User: The target is orotate phosphoribosyltransferase from a Gammaproteobacteria bacterium.

Target sequence: MLAQQVLEFGQFTLKSGRRSPYFFNLGAIDSGDGIRRLGSAYAERLRRLGYVFDVIAGPAYKGIPIAVSTSIDMAATGHPVGVAYNRKERKEHGEGGVLVGMPLAQRKVVIVDDVLTAGTAVLELARLVREAGGHLVAVLVALDRQEYIEGGTQTALETISGELSVPVESIAGLNDVVRCIKNDPKYHEILTELANYQHAHCRVIE

Starting nanobody, numbered sequentially along the chain: EVQLVESGGGLVQAGGSLRLSCVASGITIKNDFMAWYRQPPGNERDWVATIWRLLLNYADSVKGRFTVSRDNAKNTLYLQMNSLEPEDTATYYCWDHRRFIWGQGTLVTVSS

The predicted pose of the binder on its target:
Amino acid sequence: MLAQQVLEFGQFTLKSGRRSPYFFNLGAIDSGDGIRRLGSAYAERLRRLGYVFDVIAGPAYKGIPIAVSTSIDMAATGHPVGVAYNRKERKEHGEGGVLVGMPLAQRKVVIVDDVLTAGTAVLELARLVREAGGHLVAVLVALDRQEYIEGGTQTALETISGELSVPVESIAGLNDVVRCIKNDPKYHEILTELANYQHAHCRVIE
Amino acid sequence: EVQLVESGGGLVQAGGSLRLSCVASGITIKNDFMAWYRQPPGNERDWVATIWRLLLNYADSVKGRFTVSRDNAKNTLYLQMNSLEPEDTATYYCWDHRRFIWGQGTLVTVSS
Repeated sequence: MLAQQVLEFGQFTLKSGRRSPYFFNLGAIDSGDGIRRLGSAYAERLRRLGYVFDVIAGPAYKGIPIAVSTSIDMAATGHPVGVAYNRKERKEHGEGGVLVGMPLAQRKVVIVDDVLTAGTAVLELARLVREAGGHLVAVLVALDRQEYIEGGTQTALETISGELSVPVESIAGLNDVVRCIKNDPKYHEILTELANYQHAHCRVIE
Repeated sequence: EVQLVESGGGLVQAGGSLRLSCVASGITIKNDFMAWYRQPPGNERDWVATIWRLLLNYADSVKGRFTVSRDNAKNTLYLQMNSLEPEDTATYYCWDHRRFIWGQGTLVTVSS
């Protein structure tokens, strides 16, 4: 149900210029119930992943609702954690990207965000976390497109994981999307386009 | 209960090879983000190599000479070290990022 709200199929041109048979947009979630369900999905994924952490952090701006809603779900299920996020800062003096929320010194931090392309927002927040004395544990995003970056042999998640020296996890990958729609007749034409796209651009994952 | 135990260190001449093992007990390390670090005598712990799913990364100083791998059936992380140099002398540590735990270390000494 949530995936149907955020996935669109057709012909899309990504920011990279690559043509894609699908588009993923968390921005389509615009209700309190939708945000609640999104936070529940992240919280459940974190529980199953089993990382030890104290704080959920979300980069401005799209990561903030995710971090807040996830922390609310975790509190409601008996696992309270802190929340943090950054303000975007145009000044270059000592007040740089100011962290808001739970102080991070000596705390284990998970960063949550919607989808990684270049990862700029996640990388900036990760830097702020480490400068504050926090320990970055992992990054969790909604979808791993499983696509190689142009001209490379790594996906965006793999590239960011290497840069940060921490795991970058996802709630779902493109393979999971394909499995979910595989037996639904209304998606049969899209499945061929998705399979061709995976073959052309995506890492094979077991 | 939960621990990482390194082995395979020892004395080796420059140009030689060693294979380090890190055996995990009390946890399953399949799919964990894991790393090797080393601490040269009198220095800080330095990162050596990382394994995460299919992603392998190496410090520039060991690239092409060291290989990290994992055997899920034996619950063991390996570091194959070839073309060893005296500056590779250090205590080598295994790290499991999911659990935030270190092994006790294994000493590698490379003589010239």

Expert: All structures and binding outcomes here are computed predictions, not measurements.

User: What does R53Y do in the binder's CDR2?

Expert: It scores level with the starting design, which remains the template. R53 forms a salt bridge with target E169 but also lies near the like charge of target R45. Tyrosine makes no steady contact, so losing an attraction and a repulsion together may cancel out.

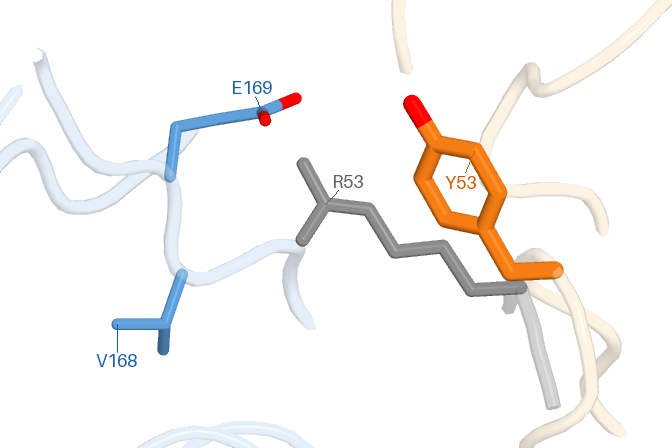
R53Y near target V168 and E169, with the old side chain gray, the new one orange and target residues blue. Dashes in these pictures mark polar contacts in a single prediction; the text counts only contacts that most of the models share.

User: And R53H?

Expert: The score is again about the same, and R53 stays. Histidine also has no lasting contact, while binder H97 picks up packing against target V166. The salt bridge at 53 appears dispensable.

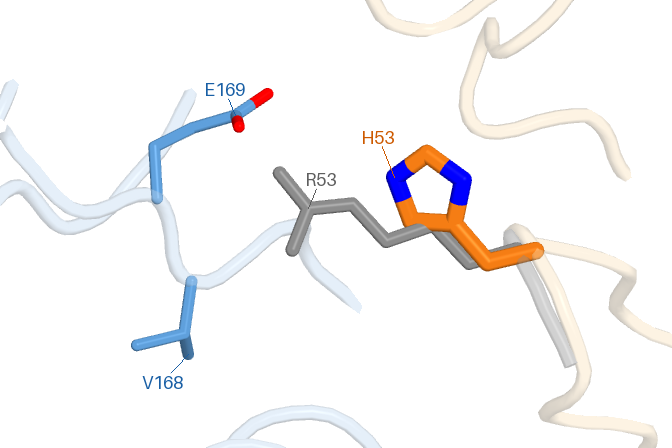
R53H with target V168 and E169.

User: How does L55I, also in CDR2, compare?

Expert: It roughly ties with the template and is not kept. Leucine rests against E158 and S161 on a target helix. Its isomer reaches only E158, suggesting that the S161 contact adds little.

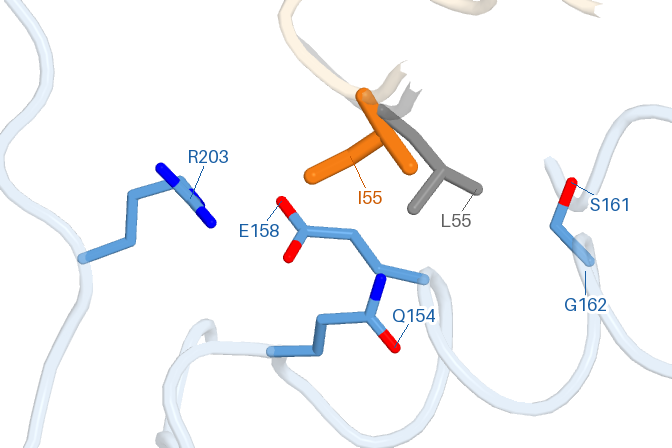
L55I with target Q154, E158, S161, G162 and R203.

User: What about K30S and D32H together in CDR1?

Expert: This candidate scores above the template and takes its place. Neither position holds a steady target contact before or after, but binder R98 in CDR3 gains packing on target G50 and a backbone-to-backbone hydrogen bond with V52. The effect may be indirect, and neither substitution can be credited alone.

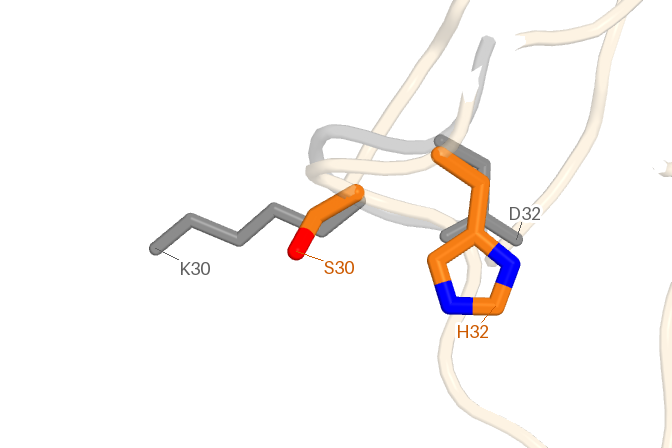
K30S and D32H, with no target residue close enough to be drawn.

User: What happens with L55Y?

Expert: It is inferior by the score, so L55 remains. In this template leucine packs against target E158, whereas tyrosine meets G162 instead. Since isoleucine keeps E158 and is tolerated, a compact aliphatic group seems to fit this helix better than a ring.

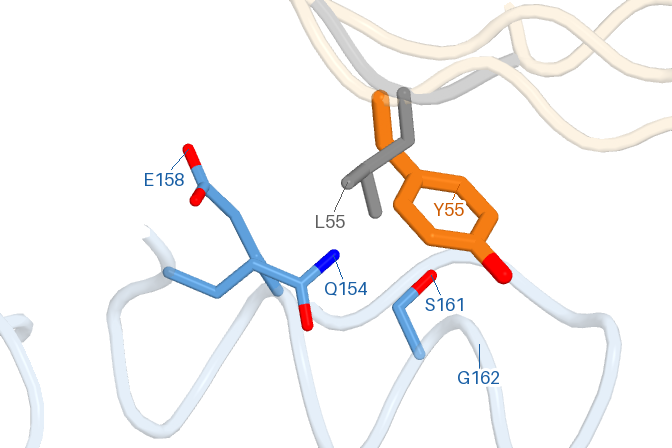
L55Y with target Q154, E158, S161 and G162.

User: How does F100L in CDR3 fare?

Expert: It is superior by the score and becomes the template. Phenylalanine lies against target K108, H135 and V137; leucine keeps K108 and trades the other two for V52. Binder H97 also loses a hydrogen bond to the target's L136 backbone. Leucine's nonpolar fit against V52 may outweigh those losses.

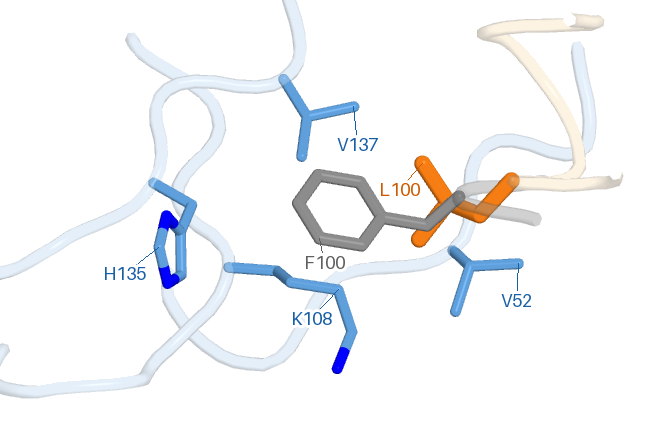
F100L with target V52, K108, H135 and V137.

User: What about F33P in CDR1 with N57T in CDR2?

Expert: The pair scores far below the template and is dropped. F33 covers the target loop at S165, V166 and P167, while N57 has no steady contact. The candidate has no reliably predicted placement. Swapping a broad ring for a backbone-constraining proline is a plausible cause, though N57T may contribute.

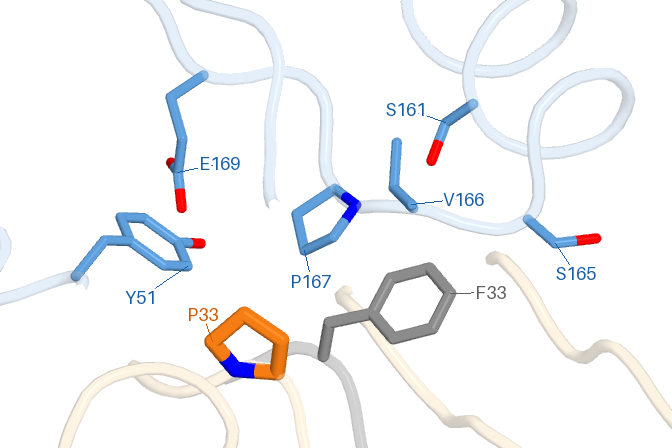
F33P with target Y51, S161, S165, V166, P167 and E169.

User: What does R98D do?

Expert: It falls below the template in score, so R98 stays. Arginine packs along target L49, G50 and Y51, hydrogen-bonds to the backbones of L49 and V52, and forms a salt bridge with E169. Aspartate retains only the Y51 packing. It is probably too short, and its charge is ill suited to E169.

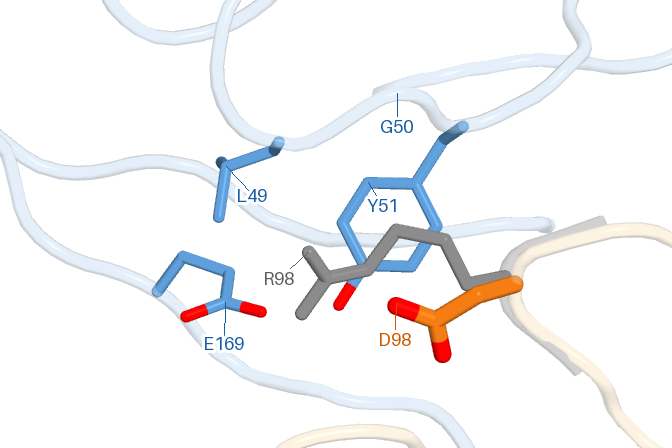
R98D with target L49, G50, Y51 and E169.

User: And L100T?

Expert: By the score it is inferior, and leucine is retained. Threonine gives up the packing on target V52 and K108, and binder R98 loses its contact with G50. A short, polar side chain seems unable to span this patch.

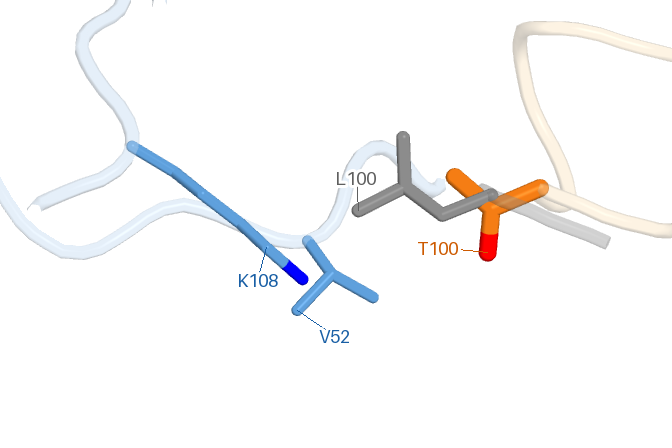
L100T with target V52 and K108.

User: How does R99T in CDR3 compare?

Expert: It scores far below the template and is set aside. Arginine only grazes target G50 and V52, and threonine just brushes V52. These contacts do not explain so large a drop.

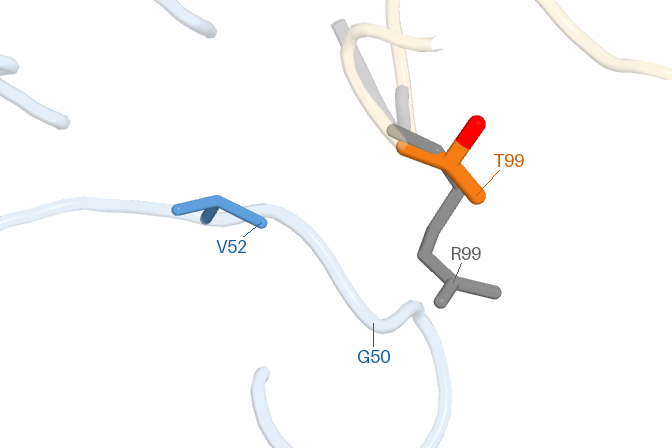
R99T with target G50 and V52.

User: What about R98H together with R99I?

Expert: This candidate scores below the template, which keeps both arginines. H98 packs against and hydrogen-bonds to target Y51 and preserves the backbone bond with V52, but loses L49, G50 and the E169 salt bridge. I99, like arginine, only skims G50 and V52. The losses at 98 could account for the decline, but the two effects cannot be separated.

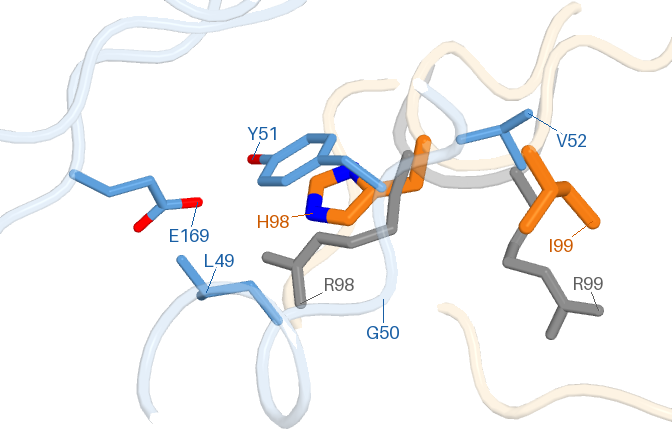
R98H and R99I with target L49, G50, Y51, V52 and E169.

User: What happens with L54R in CDR2 plus L100F?

Expert: The combination is inferior by the score and is not adopted. L54 packs against target R203, and arginine replaces that contact with a nearby like charge. F100 returns to target K108, H135 and V137 at the expense of V52, while binder H97 regains the L136 backbone bond and packs on V166. Repulsion may hurt, but reversing the earlier F100L gain could suffice.

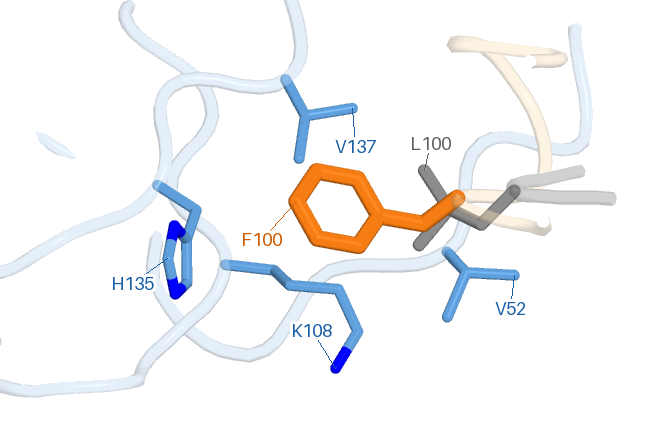
L100F with target V52, K108, H135 and V137.

User: What does W52V do in CDR2?

Expert: Its score is far below the template's, so W52 stays. Tryptophan lies against target P167 and E169, and with valine the model finds no dependable binding position. Aromatic rings stack well on proline, and valine probably offers too little surface.

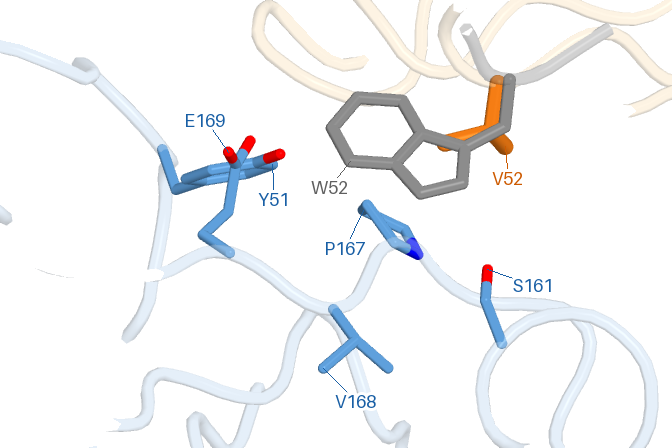
W52V laid onto the earlier design's pose, with target Y51, S161, P167, V168 and E169.

User: And W52L?

Expert: It too is far inferior by the score and is discarded. The complex is again too uncertain to assign contacts. Leucine is larger than valine, yet hydrophobicity alone seems not to replace the flat indole ring.

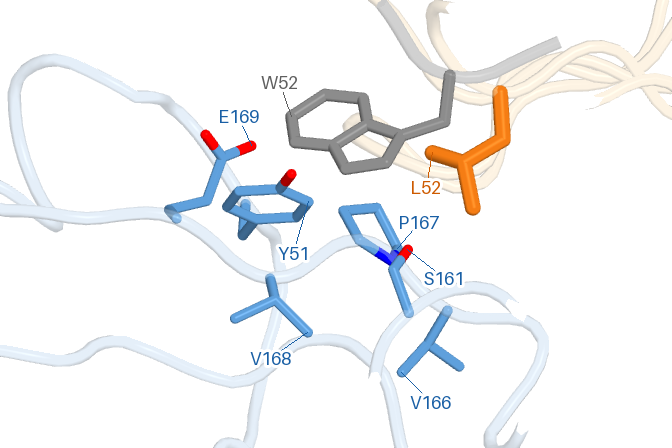
W52L with target Y51, S161, V166, P167, V168 and E169.

User: How about W52R?

Expert: This also scores far below the template, which keeps tryptophan. Arginine could in principle pair with target E169, but no trustworthy arrangement emerges. All three replacements point to a need for tryptophan's size and shape.

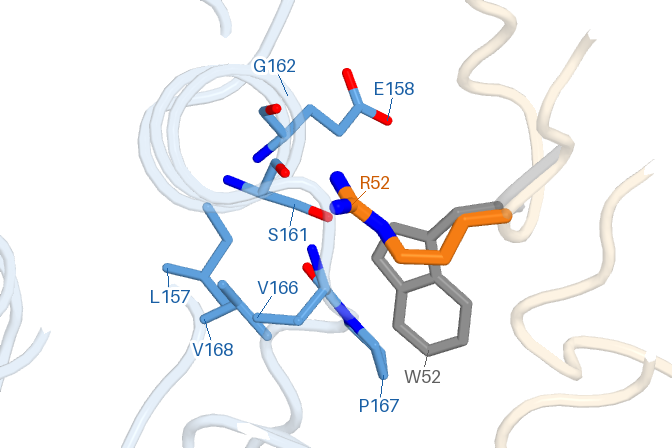
W52R laid onto the earlier design's pose, with target L157, E158, S161, G162, V166, P167 and V168.

User: What about L54I with H97Y in CDR3?

Expert: The candidate is far inferior by the score, and neither substitution is kept. In the template, L54 touches target R203, while H97 hydrogen-bonds to the V137 backbone and packs on V137 and P167. With both changed, the binder cannot be placed with confidence. Tyrosine may be too bulky here, but L54I could share responsibility.

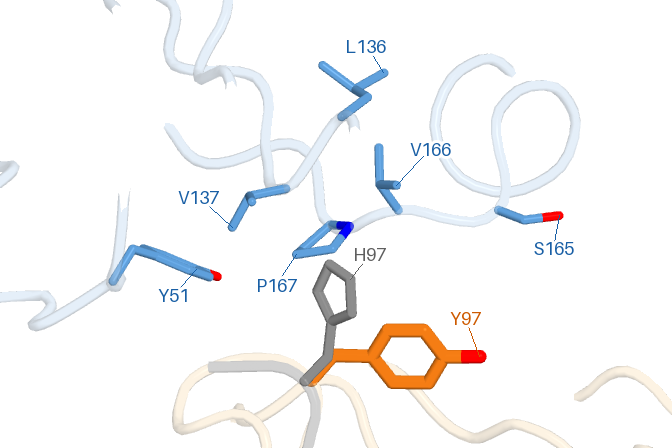
H97Y with target Y51, L136, V137, S165, V166 and P167.

User: How does R98I fare?

Expert: It scores below the template, leaving R98 in place. Isoleucine packs on target G50 and Y51 but loses the L49 contacts, the V52 backbone bond and the E169 salt bridge. Packing alone apparently cannot replace arginine's reach and polar interactions.

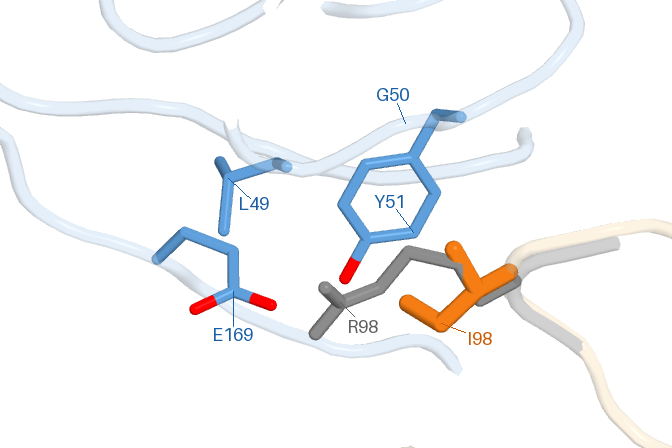
R98I with target L49, G50, Y51 and E169.

User: And H97Q?

Expert: It scores far above the template and replaces it. Glutamine keeps the hydrogen bond to the target's V137 backbone and the packing on P167, while shedding the packing on V137. Its flexible amide may form that bond with better geometry than a ring, though the contacts alone do not explain the size of the gain.

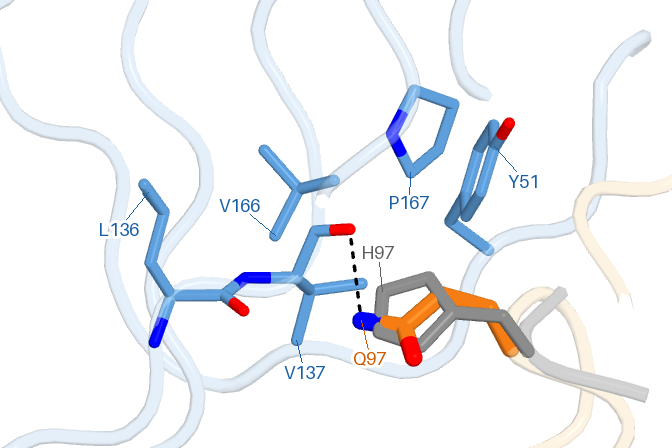
H97Q with target Y51, L136, V137, V166 and P167.

User: Which design is best overall, and what does this target want from a binder?

Expert: The best carries K30S, D32H, H97Q and F100L. It scores far above the start, and its interface is predicted with confidence.

Final sequence: EVQLVESGGGLVQAGGSLRLSCVASGITISNHFMAWYRQPPGNERDWVATIWRLLLNYADSVKGRFTVSRDNAKNTLYLQMNSLEPEDTATYYCWDQRRLIWGQGTLVTVSS

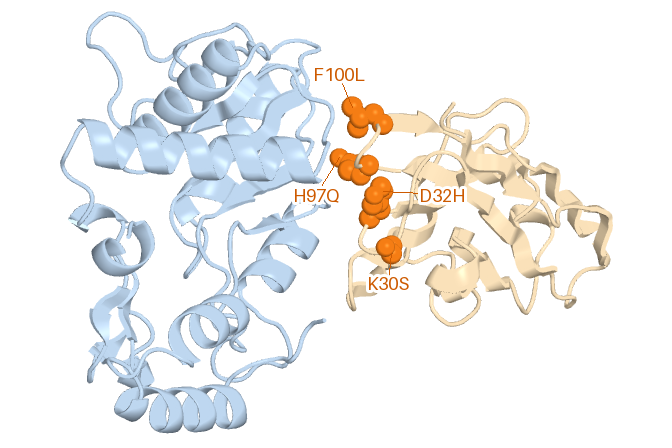
The whole final complex, with the target pale blue, the binder pale orange and side chains that differ from the start as orange spheres.

The predictions favor aromatic cover around target P167, from binder W52 and probably F33. In CDR3 they favor glutamine at 97 to hydrogen-bond with the target's V137 backbone, a long, positive arginine at 98 to bridge the L49 to V52 loop and E169, and leucine at 100 against V52 and K108. R99 is worth keeping despite its faint contacts, as is the S30 and H32 pair. At the CDR2 edge, 53 tolerates tyrosine or histidine, 55 suits leucine or isoleucine, and L54 rests against target R203.

They disfavor valine, leucine or arginine at binder 52, aspartate or isoleucine at 98, threonine at 99 or 100, phenylalanine at 100 and tyrosine at 55. P33, R54, Y97 and H98 also call for caution, though each appears only alongside another substitution.